# Designing a minibinder against a Lactobacillaceae GNAT family N-acetyltransferase

Target sequence: MHIKTLNTQDYLAYKTIRLEALITDPLSFGSTLEEETKRPNEYFKNKVTMTPQHFVMGLYDSDKLVSIAVFTRDNSLKESHKGEITSVYCMNHYRKQGLTTQLLIEVLKKAFSLPDLNIIKLTVLSQNTSAQKLYTKLGFQTYGCEPKSLYDGQQYYDEDLMFIDSSSFQLTQTSNSK

Starting binder sequence: MSKEFKAYLKMFIIALQMLIEAAESGNEEDQAFLIKELRDYAEEIFRLLIEAEREERRENKDN

Computed backbone of the complex, before any changes:
Amino acid sequence: MHIKTLNTQDYLAYKTIRLEALITDPLSFGSTLEEETKRPNEYFKNKVTMTPQHFVMGLYDSDKLVSIAVFTRDNSLKESHKGEITSVYCMNHYRKQGLTTQLLIEVLKKAFSLPDLNIIKLTVLSQNTSAQKLYTKLGFQTYGCEPKSLYDGQQYYDEDLMFIDSSSFQLTQTSNSK
Amino acid sequence: MSKEFKAYLKMFIIALQMLIEAAESGNEEDQAFLIKELRDYAEEIFRLLIEAEREERRENKDN
């Protein structure tokens, strides 16, 4: 198992796992399978390419990409101290082995190494208690709930709003290092 | 058929479509990747089919 930042050459592995994520957990992501299967390969090359404000990290079992997470920094002048983690996904066969936790620790380390980044946010379905427990153990805290955040054509779903600041992450890392 | 089986079927179809596109463009690196992905999805599909057949035979034998 190894973790790395993806680059343009990883685009097809990224596309494959992204489309799988949309099939497996459609409510966890804002886009749809139908929308993304219509995107040209260049779209996925752009999504996976690292910039000063954006990166994708992946966990590999040998040559197989099995988990991803995306970090994007807000690039507006007043909000550039903030970033967001999105597209958190792990293949079913690899779940409940602490792999998502390991990946997110590396994402947080890389993101908080950026100058003047203070806050990282994410959203998660209010009913997804497993994911919420994982984020809470990493040091994320709930600061709100977005009512009726998603509609699947039959029912509405609430999402919890969670954040972590750089000081809270440093405390968590100090405790785990010991 | 289970949700897991349907998911692997969808991924197999999508990977096959991507392989056709890679073959038409002459992208041998993408072709090699997609052939490997197709093999992985096919192995899971057949594993789940075999499990479903074994379960069905047990239920019929118990009836």

All structures and binding changes described here are a computational model's predictions, not measurements.

## Glutamate in place of Met18, proline in place of Asp30

In the binder's first helix, Met18 rests against target Lys15. In its second, Asp30 hydrogen-bonds to target Tyr11 and touches Leu12.

This design scores below its parent, the starting sequence. Glu18 forms a salt bridge with Lys15 and binder Glu29 takes over the Tyr11 bond, but the salt bridges from binder Glu37 and Asp40 to target Lys64 disappear. Proline may distort the second helix.

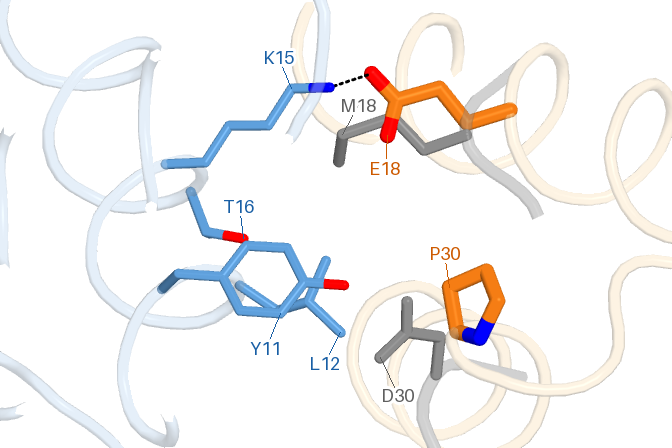
Binder Glu18 and Pro30 near target Tyr11, Leu12 and Lys15, with old side chains gray, new ones orange and target residues blue. Throughout, dashed lines are the polar contacts of just the one model drawn; the text goes by what most predictions agree on, which may be fewer bonds.

## Serine in place of Phe33, isoleucine in place of Leu34

These second-helix binder residues both lie against target Leu12, and Phe33 also covers Ala13.

The calculation strongly disfavors the pair. Ile34 keeps its contact, but Ser33 hardly reaches Leu12. A small polar side chain probably leaves this hydrophobic patch exposed.

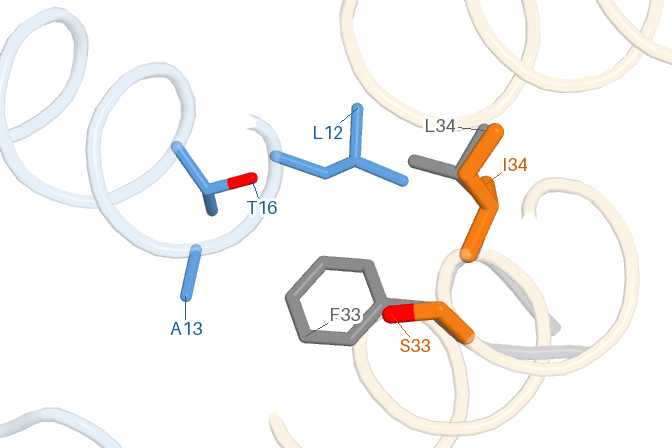
Binder Ser33 and Ile34 beside target Leu12, Ala13 and Thr16.

## Aspartate in place of Glu4, methionine in place of Lys10, phenylalanine in place of Leu34

The binder's first-helix Glu4 grazes target His93, its Lys10 leans on target Ile23, and its Leu34 meets target Leu12.

Binding is predicted to weaken sharply. Yet Met10 and Phe34 keep the same partners, and Asp4 gains a hydrogen bond to target Asn92, so the contacts do not explain the drop.

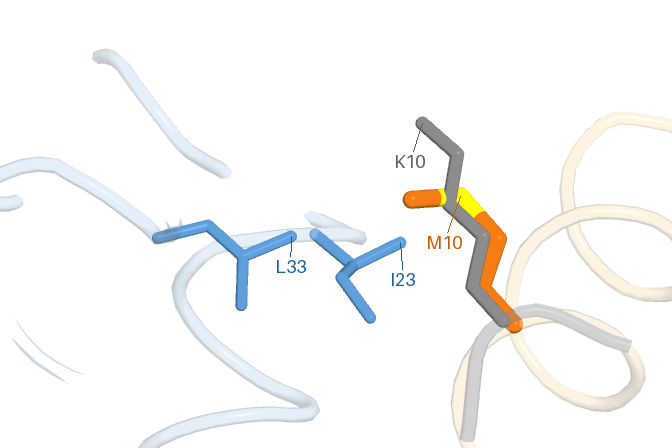
Methionine in place of binder Lys10, with target Ile23 and Leu33.

## Tryptophan in place of both Glu4 and Met11

Binder Glu4 only brushes target His93, whereas Met11 nestles among target Thr16, Leu19, Glu20 and Ile23.

The design scores far below the parent. Trp4 reaches target Thr24 and Trp11 retains methionine's partners, but binder Glu37 and Tyr41 lose touch with Thr16. The bulky ring at position 11 may push the second helix away.

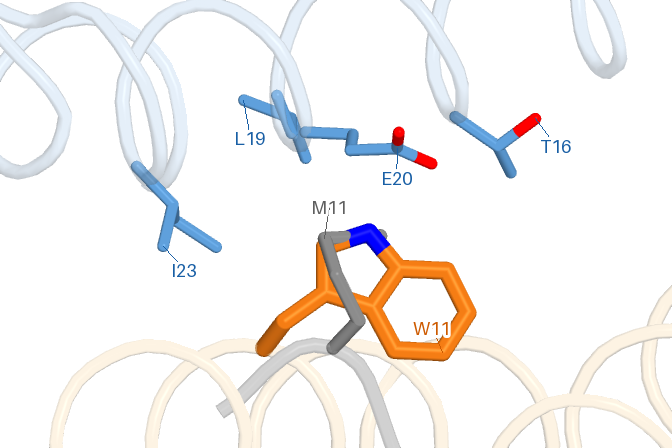
Tryptophan in place of binder Met11, among target Thr16, Leu19, Glu20 and Ile23.

## Glutamate in place of Met18, methionine in place of Asp30, tyrosine in place of Phe33

In the parent, Met18 contacts target Lys15, Asp30 bonds to target Tyr11, and Phe33 covers target Leu12 and Ala13.

This combination is heavily disfavored. The model finds no reliable placement for the binder, so the new contacts are unknown and no single substitution can be blamed.

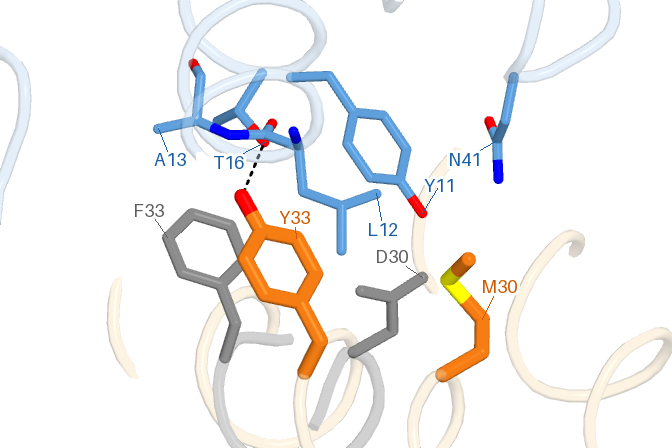
Binder Tyr33 and Met30 with target Tyr11, Leu12 and Ala13.

## Glutamine in place of Glu4, leucine in place of Tyr41, tyrosine in place of Glu44

On the binder's second helix, Tyr41 touches target Thr16 and hydrogen-bonds to Glu20, while Glu44 bonds to target His93. Binder Glu4 skims the same histidine.

Predicted binding is essentially unchanged, and the parent stays. Leu41 makes no lasting contact, but binder Tyr8 picks up the Glu20 bond. Gln4 bonds to target Asn92, and Tyr44 rests on His93. These gains may offset the losses.

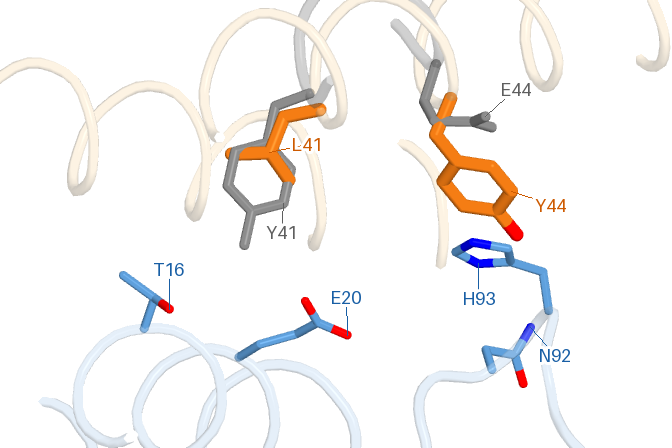
Binder Tyr44 and Leu41 near target Thr16, Glu20 and His93.

## Arginine in place of Lys10, isoleucine in place of Met11, arginine in place of Glu44

Binder Lys10 and Met11 share target Ile23, with Met11 extending to Thr16, Leu19 and Glu20. Binder Glu44 bonds to target His93.

The result is about level with the parent, which is retained. Arg10 holds Ile23, Ile11 keeps only Glu20 and Ile23, and Arg44 touches His93 without the hydrogen bond. The shorter reach at position 11 seems tolerable in this combination.

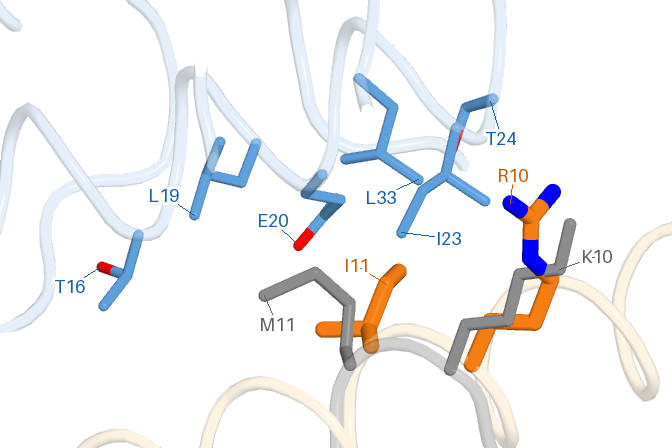
Binder Ile11 and Arg10 facing target Thr16, Leu19, Glu20 and Ile23.

## Isoleucine in place of both Phe33 and Arg47

Binder Phe33 spans target Leu12 and Ala13. Farther along the same helix, Arg47 is in marginal contact with target His93.

The calculation puts this design far below the parent. Ile33 reaches only Leu12, Ile47 has no stable partner, and the salt bridges to target Lys64 vanish. Losing the broad ring may loosen the helix's seating, although removing arginine could contribute.

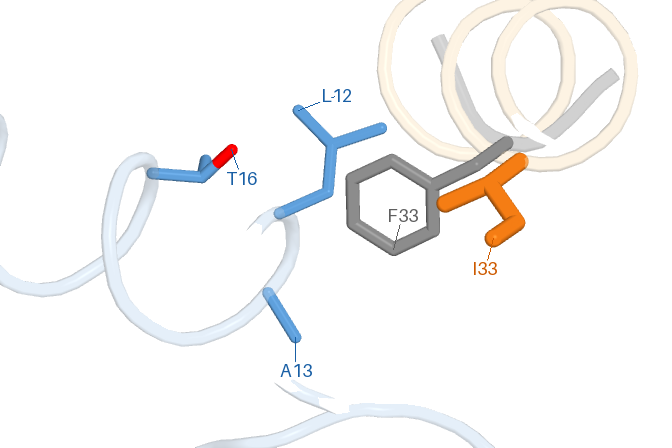
Isoleucine in place of binder Phe33, beside target Leu12, Ala13 and Thr16.

## Valine in place of Ile14, tyrosine in place of Met18

From the binder's first helix, Ile14 lightly touches target Leu19, Ile23, Leu33 and Thr37, and Met18 lies along target Lys15.

A large loss of binding is predicted. No dependable bound arrangement emerges, leaving it unclear whether the smaller valine, the bulkier tyrosine or both are responsible.

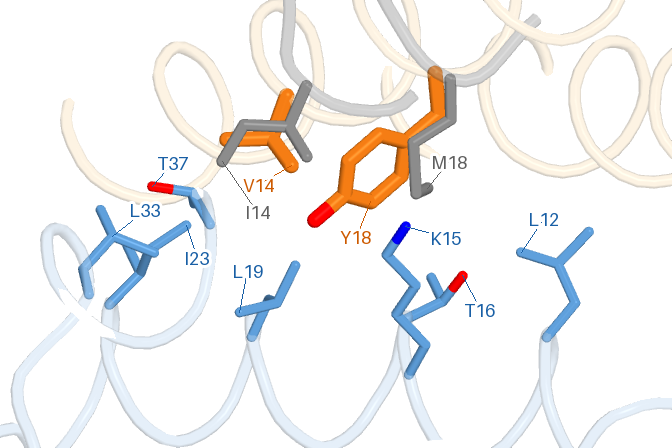
Binder Tyr18 and Val14 with target Lys15, Leu19, Ile23, Leu33 and Thr37.

## Lysine in place of Ile20, arginine in place of both Lys36 and Glu44

The binder's first-helix Ile20 has no consistent target contact. Its second-helix Lys36 forms a salt bridge with target Asp63, and its Glu44 bonds to target His93.

The calculation favors this design, and all three substitutions pass into the new parent. Lys20 stays off the interface, Arg36 preserves the salt bridge, Arg44 rests on His93, and binder Asp40 now also packs against target Lys64. Added positive charge may suit the nearby acidic residues, but Arg44 appeared earlier in a neutral design and cannot take sole credit.

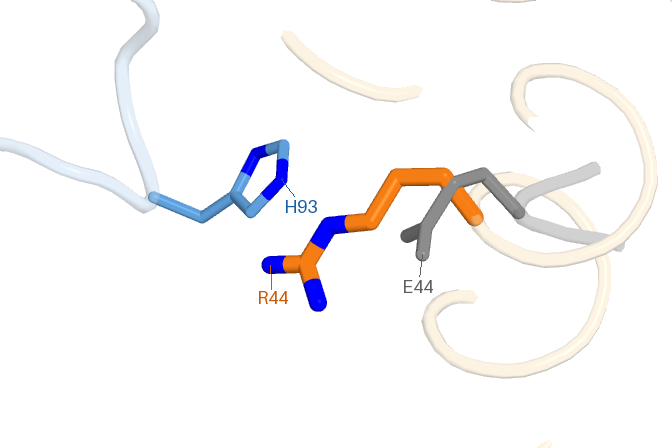
Arginine in place of binder Glu44, beside target His93.

## Lysine in place of Glu4, isoleucine in place of Phe33

In the new parent, Glu4 sits against target Asn92, and Phe33 still covers target Leu12 and Ala13.

These substitutions are predicted to weaken binding. Lys4 keeps its contact, while Ile33 again misses Ala13, a plausible cost. Binder Arg44 gains a salt bridge to target Glu20 but also approaches the like-charged Lys64.

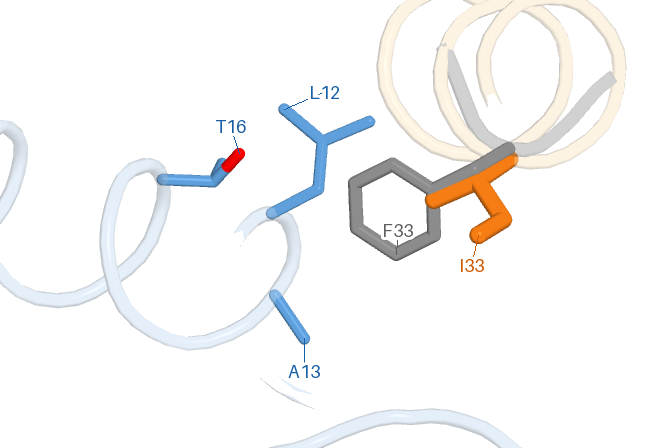
Isoleucine in place of binder Phe33, with target Leu12, Ala13 and Thr16.

## Histidine in place of Ile14, isoleucine in place of Phe33

Binder Ile14 now rests on target Leu33, while binder Phe33 lies over target Leu12 and Ala13.

The pair scores far below the parent, with no trustworthy model of the complex. Polar histidine may suit its hydrophobic surroundings poorly, adding to the suspected cost of Ile33.

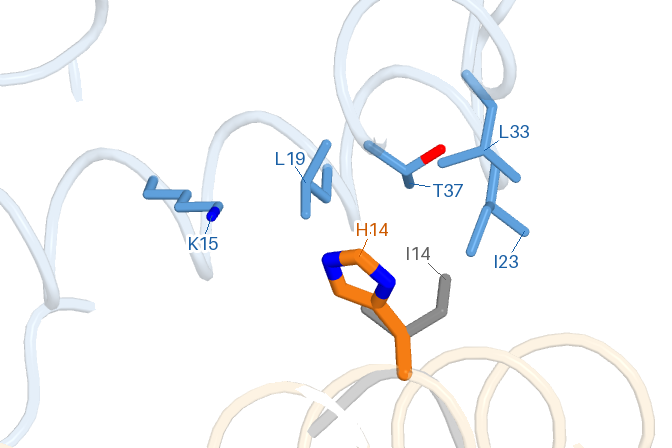
Histidine in place of binder Ile14, laid onto the parent's pose near target Leu19, Ile23, Leu33 and Thr37.

## Alanine in place of Phe33, aspartate in place of Glu37

A turn beyond Phe33 and its contacts with target Leu12 and Ala13, binder Glu37 touches target Thr16 and pairs with Lys64.

Shortening both is strongly disfavored. Ala33 scarcely meets Leu12, Asp37 loses the salt bridge and only grazes Thr16, and binder Met11 also leaves Thr16. The smaller side chains probably cannot span the gap.

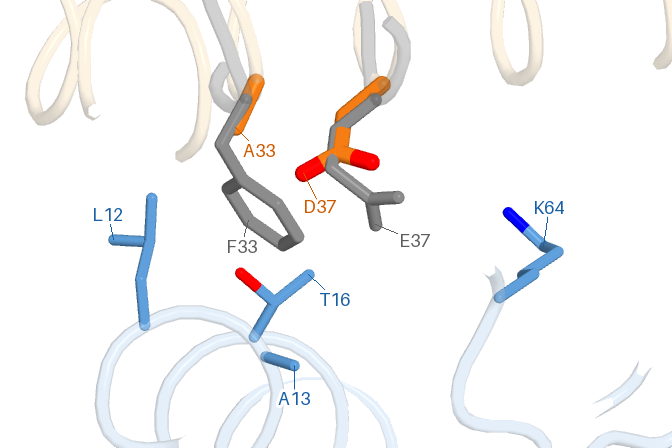
Binder Ala33 and Asp37 opposite target Leu12, Ala13, Thr16 and Lys64.

## Phenylalanine in place of Ile14, arginine in place of Phe33, methionine in place of Leu34

The parent's Ile14 contacts target Leu33, its Phe33 and Leu34 share target Leu12, and Phe33 also reaches Ala13.

The design scores below the parent. Phe14 nevertheless spreads across target Leu19, Ile23, Leu33 and Thr37, and Met34 holds Leu12. Arg33 keeps the ring's partners and bonds to the backbone of target Asp63. The contacts offer no clear explanation, though placing a charge on a hydrophobic patch may be costly.

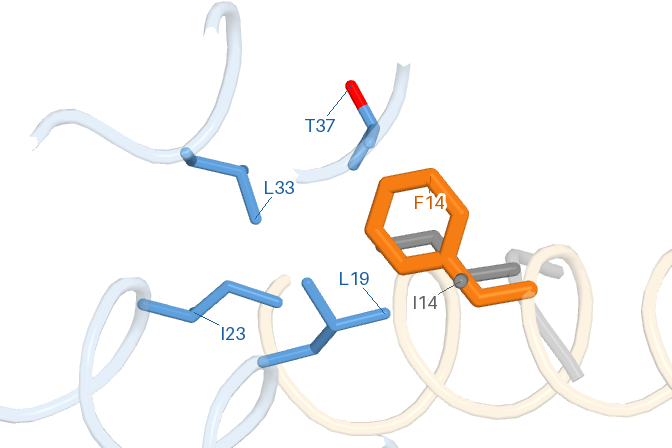
Phenylalanine in place of binder Ile14, among target Leu19, Ile23, Leu33 and Thr37.

## Serine in place of Tyr8, leucine in place of Ala15

In the binder's first helix, Tyr8 hydrogen-bonds to target His93, and Ala15 has no persistent target contact.

Binding is predicted to strengthen, and both substitutions are kept. Ser8 gives up the bond, Leu15 just reaches target Thr16, and binder Arg44 forms a salt bridge with target Glu20. Binder Glu37 loses its packing on Thr16, as Asp40 does on Lys64. Removing tyrosine may give Arg44 room, or leucine may fill space between the helices; their effects cannot be separated.

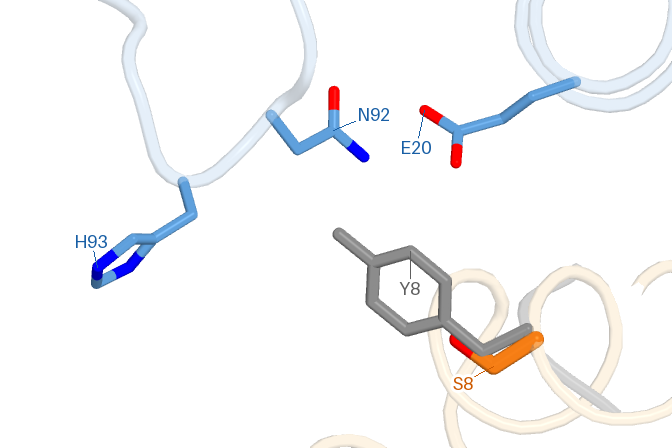
Serine in place of binder Tyr8, near target Glu20, Asn92 and His93.

## The final design

The best design carries Ser8, Leu15, Lys20, Arg36 and Arg44. It scores above the starting binder, and its interface is predicted with confidence.

Final binder sequence: MSKEFKASLKMFIILLQMLKEAAESGNEEDQAFLIRELRDYAERIFRLLIEAEREERRENKDN

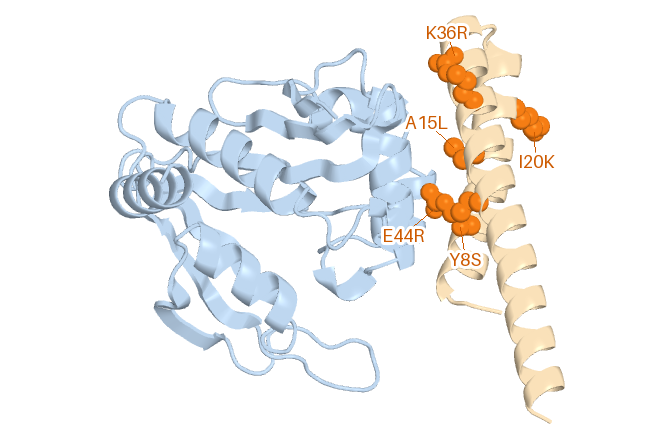
The final complex, with the target pale blue, the binder pale orange and side chains that differ from the start as orange spheres.

## What this target wants from a binder

The predictions favor nonpolar cover along the target helix running from Tyr11 to Ile23. Binder Phe33 covers Leu12 and Ala13, helped by Leu34. Every design replacing this phenylalanine scores lower, although each also carries other substitutions. On the binder's first helix, flexible Met11 fits among target Thr16, Leu19, Glu20 and Ile23, and Met18 meets target Leu12 and Lys15. Binder Ile14 rests on target Leu33, and the long side chain of Lys10 on target Ile23.

Around this core, the model favors complementary polar groups. Binder Asp30 bonds to target Tyr11, acidic Glu37 and Asp40 pair with target Lys64, and Tyr41 and Arg44 engage target Glu20. Hydrogen bonds to target His93 appear dispensable.

The calculations argue against replacing binder Phe33 and, more tentatively, against proline at 30, tryptophan at 11, a shorter acid at 37, or changes to Ile14, Met18 and Leu34. Extra contacts alone do not ensure stronger predicted binding.